The target is a bacterial four-helix bundle protein.

Target sequence: MKCREIKLFFYQIILRKLPKEENFVLGTQIRRAAISITSNIAEGYGRYHYQEGIQFYRISRASLYELKDHLLSCMDFNYITAEEFNKGMILIETGKQLLNGYINFIGKKIK

Starting antibody Fv: VH: QITLKESGPTLVKPTQTLTLTCTFSGFSEEFIVVIDSWIRQPPGKALEWLALIMLFGNLENNPSLKSRLTVTKDTSKNQVVLTMTNMDPVDTATYYCARKEVNSKNIYWGQGTLVTVSS VL: DIQMTQSPSSLSTSVGDRVTITCRASQGIDDDLAWYQQKPGKAPKLLIYEASSLQSGVASRFSGSGSGTDFTFTISSLQPEDVATYFCQQDDTFRDTFGQGTKLEIK

This is the structural model for those sequences.
Amino acid sequence: MKCREIKLFFYQIILRKLPKEENFVLGTQIRRAAISITSNIAEGYGRYHYQEGIQFYRISRASLYELKDHLLSCMDFNYITAEEFNKGMILIETGKQLLNGYINFIGKKIK
Amino acid sequence: QITLKESGPTLVKPTQTLTLTCTFSGFSEEFIVVIDSWIRQPPGKALEWLALIMLFGNLENNPSLKSRLTVTKDTSKNQVVLTMTNMDPVDTATYYCARKEVNSKNIYWGQGTLVTVSS
Amino acid sequence: DIQMTQSPSSLSTSVGDRVTITCRASQGIDDDLAWYQQKPGKAPKLLIYEASSLQSGVASRFSGSGSGTDFTFTISSLQPEDVATYFCQQDDTFRDTFGQGTKLEIK
Repeated sequence: MKCREIKLFFYQIILRKLPKEENFVLGTQIRRAAISITSNIAEGYGRYHYQEGIQFYRISRASLYELKDHLLSCMDFNYITAEEFNKGMILIETGKQLLNGYINFIGKKIK
Repeated sequence: QITLKESGPTLVKPTQTLTLTCTFSGFSEEFIVVIDSWIRQPPGKALEWLALIMLFGNLENNPSLKSRLTVTKDTSKNQVVLTMTNMDPVDTATYYCARKEVNSKNIYWGQGTLVTVSS
Repeated sequence: DIQMTQSPSSLSTSVGDRVTITCRASQGIDDDLAWYQQKPGKAPKLLIYEASSLQSGVASRFSGSGSGTDFTFTISSLQPEDVATYFCQQDDTFRDTFGQGTKLEIK
């Protein structure tokens, strides 16, 4: 699934680029937000009522906004290259579009 | 460039289980919200929706067919599979798979496969 | 389930004529209606979505109108290549339903 790709990108690329002093600061925040993307999708999928599920998809979407800010911080502090930054931004924006489309589609169908 | 192809048996005996596979080709790895559906059309009659499977695996089945339908999705093989139990001659139809791209409003249909149910 | 009642069931008319086909939903479906063209042995082709929006690559002689329960599909000037069966389809719920179809022929 594409949202899992975002989590893997942050774990395998971005987190490895952080200096040690960030492990308990920016690194913790990135790990939490990245895990939140896929865990809230799974929780939303497990809900019997579609309206309940949408709430979890919205939380997953919010975590993508949080990761966008963290990616900007990584670039501002020169932890990552411009190429890594651009790839992360494309992945995050695409994930937002996916969740927006799905949330809107489901919301329209249950009204 | 996206194509869908239905594959499976074209002749099935009453009471047997039908398994049809839809294979997607030309699909990019873009983040696209897709909804995959199975639809059938008895000869000379209206289209009848059978089932859909959503992006995260949620299923909706036609209630008139109740528990006869199972749909599974294998994203690694780019396939969606329909299983329909206890086939009857009234189930003779052309079976289509279709994919809707929610954001772009595009819909893609397979060419269809005629399944005949007879002794 | 939302029932789609389409009329007429068949229509025979001349090249250049205006063609009108209607579709009625058993309950309100806002503008969540599509019109399809189907030629023998072929899969359906989407012409109109959201009641009145023309699909990309579809000729401008095709149009749709309506909302709620009553919908109209129009061919402004019938062409020989328009001989086909036409269906409406509601897309308001997860459970798509289709009209019975209108077979369009040329006299």

Every structure and binding effect here is computed, and however plausible it looks, none has been measured.

## Design 1

We begin with light-chain D92Y, numbering each chain sequentially, and predicted affinity is about the same. This CDR-L3 aspartate only grazes the target's Lys108 and Lys109, whereas tyrosine rests against target Lys111. The new contact brings no clear benefit, so the starting antibody remains the current lead.

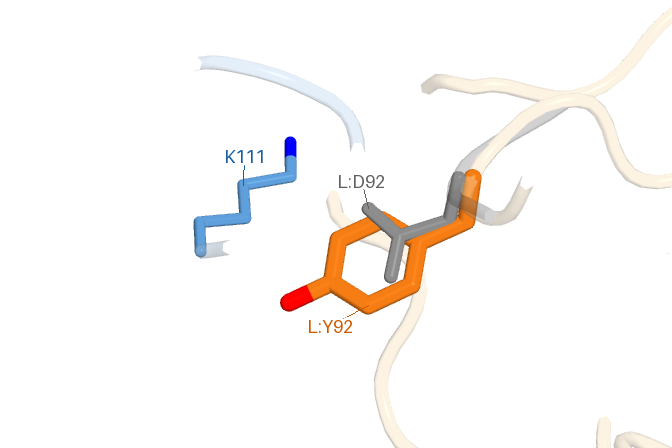
Light-chain D92Y beside target Lys111, with the old side chain gray, the new one orange and the target blue. The close-ups each come from a single predicted structure, whose polar contacts are dashed; only those that persist from model to model count as bonds in the text.

## Design 2

Heavy-chain E30P + L55T + N58D ranks worse. In the current lead, heavy-chain Glu30 brushes target Lys2, and Leu55 lies against the target's Leu98 and Tyr102. Heavy-chain Asn58 touches the target's Tyr45 and Tyr50 and hydrogen-bonds to its Tyr102. The variant has no reliable modelled pose, and this design alone cannot tell us which substitution is responsible.

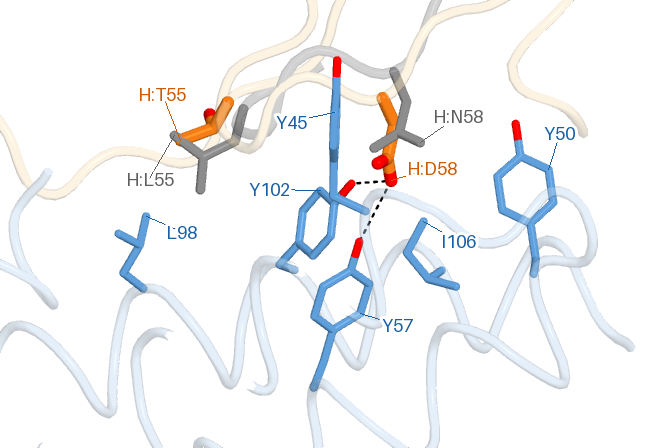
Heavy-chain N58D and L55T with target Tyr45, Tyr50, Leu98 and Tyr102.

## Design 3

Now take heavy-chain N58D alone: predicted affinity is lower. Aspartate has nearly the shape of asparagine, but it is charged and its side chain cannot donate a hydrogen bond. There is no dependable pose to inspect, but the target's cluster of tyrosines probably prefers the neutral amide.

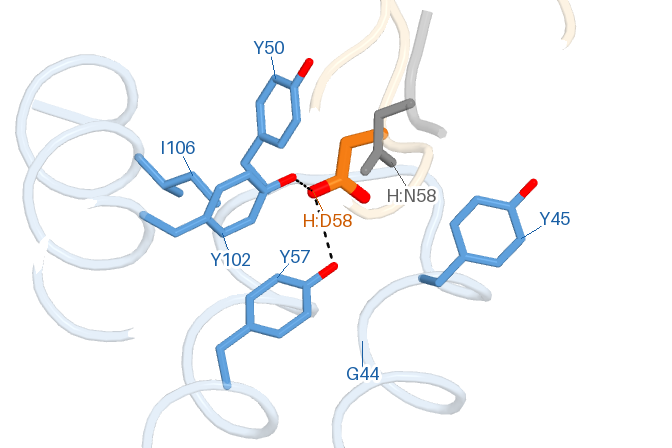
Heavy-chain N58D among target Tyr45, Tyr50, Tyr57 and Tyr102.

## Design 4

With heavy-chain F31W + L59K, predicted affinity rises. In CDR-H1, Phe31 touches the target's Lys2 and Thr94. The larger tryptophan keeps both and spreads onto target Cys3, Glu5, Ile6, Gly95 and Leu98. In CDR-H2, Leu59 hardly reaches target Tyr50, while Lys59 makes a backbone hydrogen bond with it.

Nearby, heavy-chain Phe56 gains a backbone hydrogen bond with target Tyr102, though heavy-chain Asn58 loses touch with target Tyr45. Broader packing by the indole ring is an attractive explanation, but we cannot divide the credit. Both substitutions join the current lead.

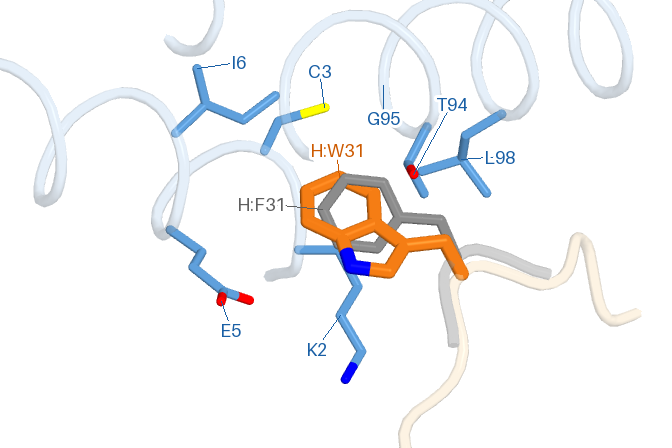
Heavy-chain F31W with target Lys2, Cys3, Glu5, Ile6, Thr94, Gly95 and Leu98.

## Design 5

Next is heavy-chain V102F, which ranks far worse. The valine, in CDR-H3, sits against target Phe105. Pairing two aromatic rings might sound appealing, but the variant cannot be placed with confidence. Since it is still hydrophobic, the likely trouble is fitting a bulky ring into a space suited to valine.

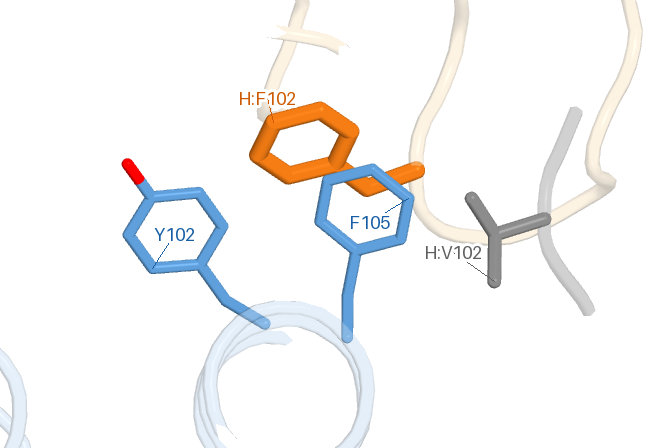
Heavy-chain V102F near target Tyr102 and Phe105.

## Design 6

Heavy-chain N58V makes predicted affinity fall sharply. In the current lead, the asparagine leans on target Tyr50 and hydrogen-bonds to the target's Tyr57 and Tyr102. A valine side chain can make neither bond. Its pose is uncertain, but together with N58D, the result suggests that this position needs to be polar and uncharged.

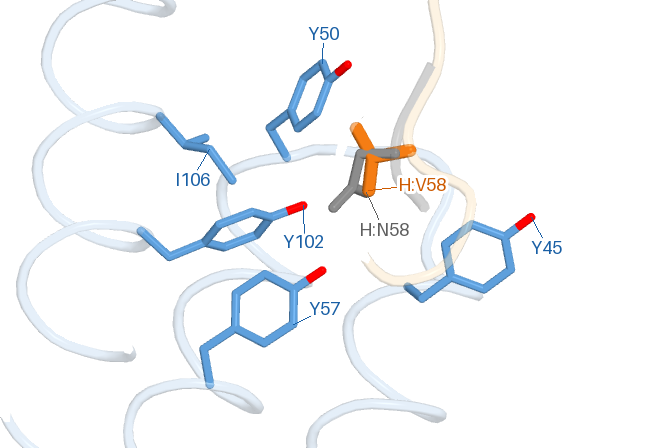
Heavy-chain N58V, overlaid on the earlier pose, with target Tyr50, Tyr57 and Tyr102.

## Design 7

For light-chain F94L, predicted affinity is much lower. This CDR-L3 ring lies among the target's Tyr50, Phe105, Lys109 and Ile110. Leucine is also hydrophobic, but it is smaller and has no flat face to offer aromatic neighbours. Without a trustworthy pose, we can only infer that the ring's size and shape matter.

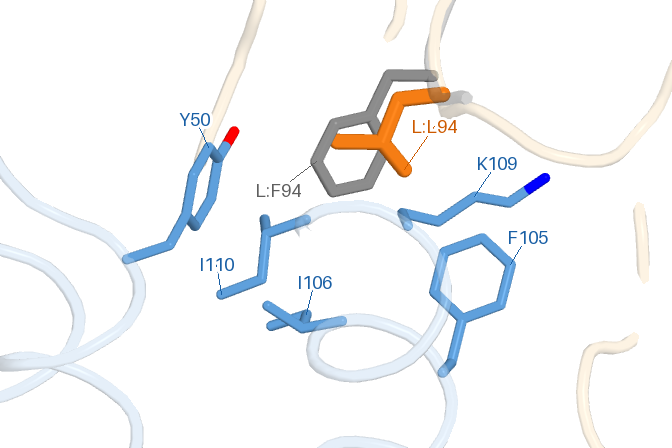
Light-chain F94L, placed on the earlier pose, with target Tyr50, Phe105, Lys109 and Ile110.

## Design 8

Heavy-chain F56W + V102A + light-chain T93P ranks far worse and yields no convincing complex. Heavy-chain Phe56 occupies a pocket lined by target Met1, Ile41, Tyr57, Leu98, Leu99 and Tyr102, where tryptophan may be too large. Alanine would offer target Phe105 less surface than valine does. Light-chain Thr93 makes a backbone hydrogen bond with target Lys109, which proline, rigid and lacking an amide hydrogen, could disturb. Any of these might contribute.

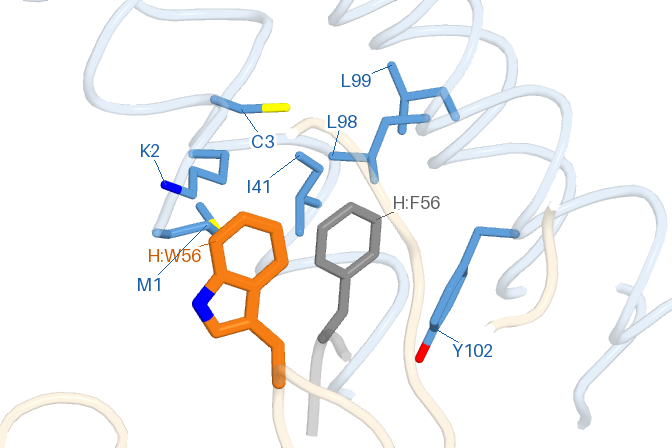
Heavy-chain F56W, overlaid on the earlier pose, with target Met1, Ile41, Leu98, Leu99 and Tyr102.

## Design 9

When we combine heavy-chain E30V + light-chain F94E, predicted affinity falls steeply. Heavy-chain Glu30 only skims target Lys2, while light-chain Phe94 is nestled against target residues including Tyr50, Phe105 and Ile110. No firm pose emerges. Given F94L, losing the ring and putting a charge in its place is the main suspect, although that change is not isolated here.

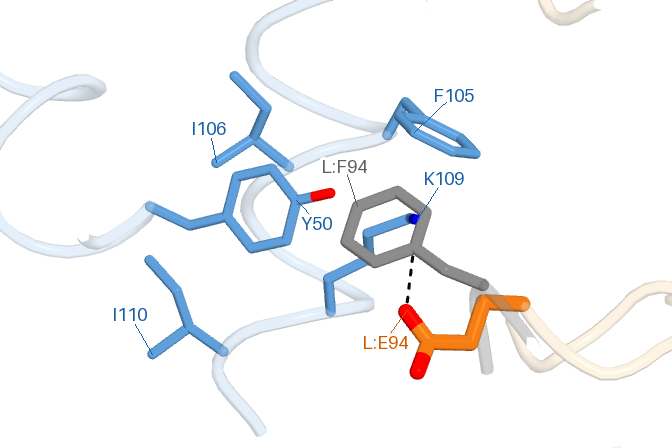
Light-chain F94E with target Tyr50, Phe105, Ile106, Lys109 and Ile110.

## Design 10

Heavy-chain W31D + E60L has a far lower predicted affinity. Aspartate removes the broad indole surface and would put a negative charge near target Glu5. Leucine cannot supply the side-chain hydrogen bonding that heavy-chain Glu60 offers target Tyr50. Either loss could be costly, and the modelled complex is too uncertain to distinguish them.

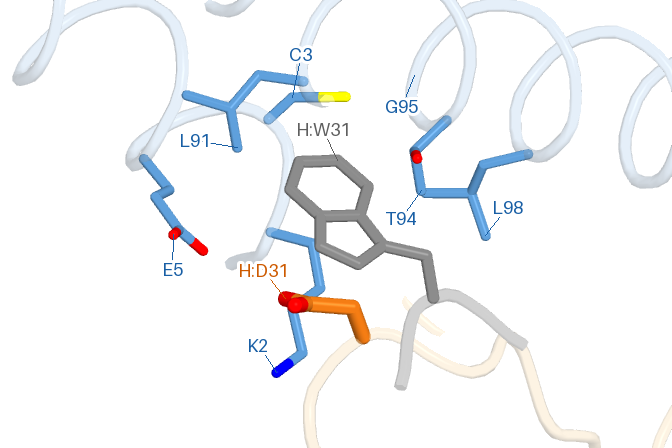
Heavy-chain W31D, set on the earlier pose, with target Lys2, Glu5, Thr94 and Leu98.

## Design 11

On its own, heavy-chain V102S ranks much worse, with no reliable pose. Serine presents a small polar group to target Phe105, where valine presents a branched hydrocarbon. Recall that phenylalanine also fares badly here. The position seems to need a side chain that is both compact and hydrophobic.

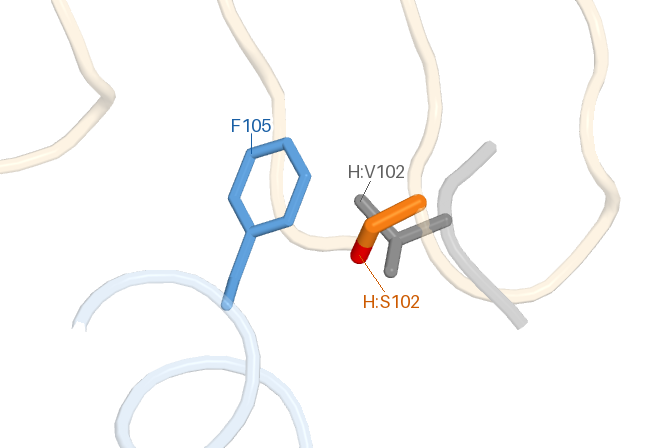
Heavy-chain V102S beside target Phe105.

## Design 12

With heavy-chain F56Y + E60D, predicted affinity falls a long way. Tyrosine would bring a hydroxyl into the largely nonpolar pocket around target Ile41 and Leu99. Aspartate, one carbon shorter than glutamate, may fail to reach target Tyr50. Lacking a dependable pose, we cannot blame either alone, but even conservative substitutions can evidently carry a large predicted cost.

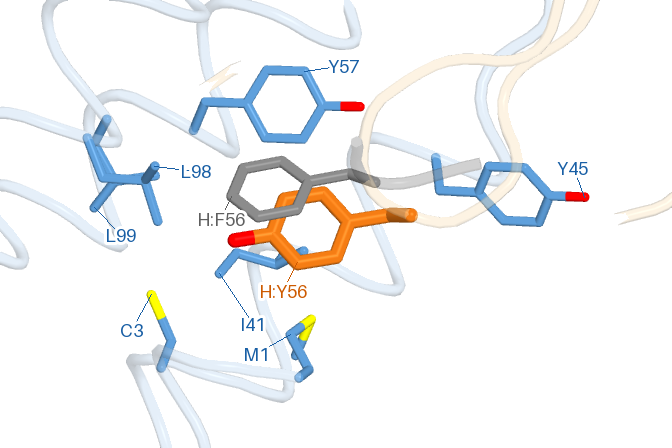
Heavy-chain F56Y, overlaid on the earlier pose, with target Ile41, Tyr45, Tyr57 and Leu99.

## Design 13

Heavy-chain E29N leaves predicted affinity essentially unchanged. Glutamate and asparagine both make a backbone hydrogen bond with target Lys2, which may be why the side chain matters little at this CDR-H1 position. The substitution is not carried forward.

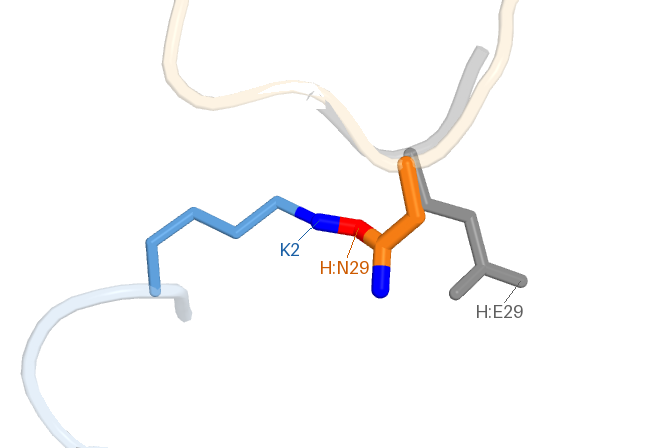
Heavy-chain E29N beside target Lys2.

## Design 14

Next is heavy-chain I35V, which ranks better. This CDR-H1 residue loses a methyl group and still touches target Phe105. Elsewhere, heavy-chain Asn58 gains packing against target Tyr102, heavy-chain Phe56 loses target Met1, and light-chain Asp91 loses its salt bridge to target Lys109.

These contacts do not readily explain the gain, though the smaller side chain may let the surfaces settle more comfortably. Val35 becomes part of the current lead.

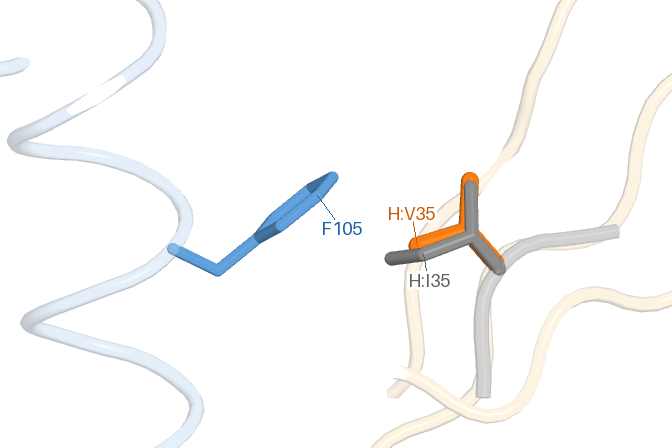
Heavy-chain I35V beside target Phe105.

## Design 15

For heavy-chain I32Q + K100E + light-chain D92Y, predicted affinity is higher. Heavy-chain position 32 only grazes target Leu98, before and after. In CDR-H3, Lys100 sits close to the target's Lys109, and glutamate removes that pairing of positive charges while lightly touching target Phe105. Light-chain Tyr92 rests on target Lys111, which also gains a salt bridge from light-chain Asp32. Meanwhile, heavy-chain Trp31 loses contact with target Glu5 and Gly95.

Since D92Y alone makes little difference to the starting antibody, relief of charge repulsion is a reasonable guess, but the substitutions may act together. All three enter the current lead.

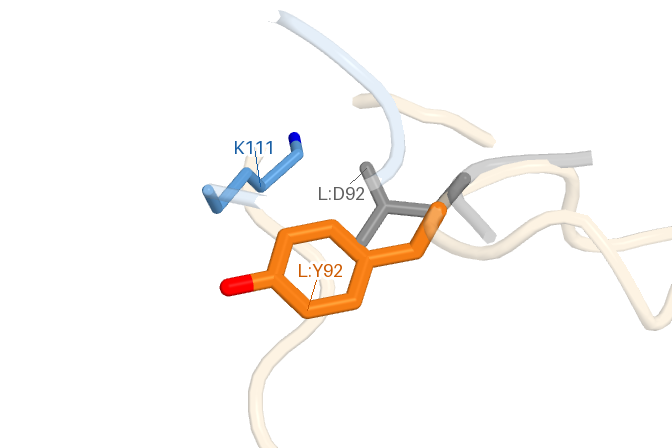
Light-chain D92Y next to target Lys111.

## Design 16

Light-chain D31N + T93N ranks about level with the current lead. Light-chain position 31 has no lasting contact with the target in either form, and Asn93 keeps threonine's backbone hydrogen bond with target Lys109. That bond apparently tolerates this exchange of side chains. Neither substitution is kept.

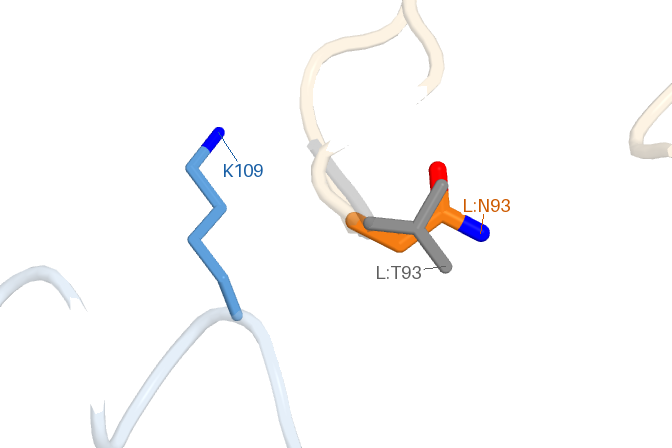
Light-chain T93N beside target Lys109.

## Design 17

With heavy-chain E30P + L55T + K105H, predicted affinity hardly moves. Heavy-chain Glu30 now forms a salt bridge with target Lys2 but also lies near the negative target Glu5. Proline gives up both attraction and repulsion, and touches target Lys2 and Thr94. Heavy-chain Thr55 keeps target Tyr102 but loses Leu98, while heavy-chain position 105 makes no persistent contact either way.

E30P and L55T are tolerated in this setting, which fits the idea that N58D causes the loss in Design 2. The current lead stays as it is.

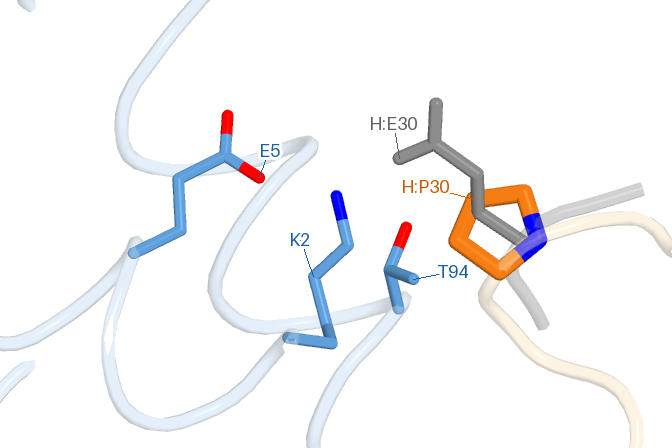
Heavy-chain E30P with target Lys2, Glu5 and Thr94.

## What the target wants

The best overall is Design 15, carrying heavy-chain F31W + I32Q + I35V + L59K + K100E + light-chain D92Y. It ranks far better than the starting antibody, and its interface is predicted with moderate confidence.

Final sequence: VH: QITLKESGPTLVKPTQTLTLTCTFSGFSEEWQVVVDSWIRQPPGKALEWLALIMLFGNKENNPSLKSRLTVTKDTSKNQVVLTMTNMDPVDTATYYCAREEVNSKNIYWGQGTLVTVSS VL: DIQMTQSPSSLSTSVGDRVTITCRASQGIDDDLAWYQQKPGKAPKLLIYEASSLQSGVASRFSGSGSGTDFTFTISSLQPEDVATYFCQQDYTFRDTFGQGTKLEIK

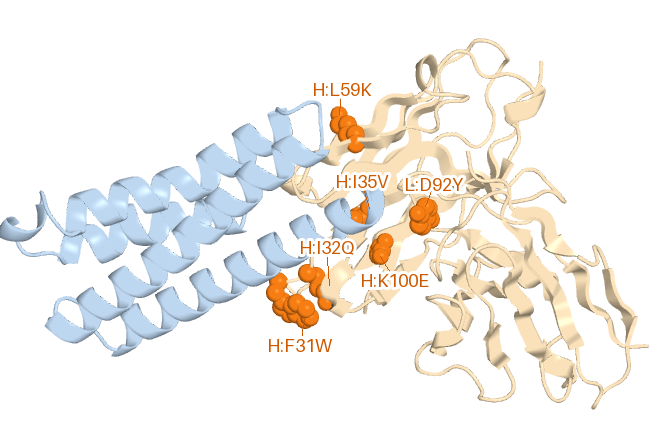
The whole final complex, with the target pale blue, the binder pale orange and side chains that differ from the start as orange spheres.

So what do the predictions favor? First, a closely fitted hydrophobic surface around target Phe105. Single substitutions support an aromatic ring at light-chain 94, a compact valine at heavy-chain 102, and valine over isoleucine at heavy-chain 35.

Second, they favor hydrogen-bonding partners for the target's tyrosines, most clearly a neutral amide at heavy-chain 58 facing target Tyr57 and Tyr102. Combined substitutions also point, less directly, to keeping heavy-chain Glu60 against target Tyr50 and heavy-chain Phe56 in the pocket by target Ile41 and Leu99. A large aromatic at heavy-chain 31 looks useful too, although it is never tested alone and its contacts shift, ending on target Gln97 in the final model.

Third, they appear to favor acidic groups and backbone hydrogen bonds near the target's C-terminal Lys109 and Lys111, with no positive charge at heavy-chain 100. Heavy-chain 29 and light-chain 93 both accept asparagine, with their backbone bonds intact.

The changes to avoid, on these predictions, are a charged or nonpolar replacement for heavy-chain Asn58, a bulky or polar one for heavy-chain Val102, and loss of the ring at light-chain Phe94. In this core, size and shape seem to matter as much as chemical class.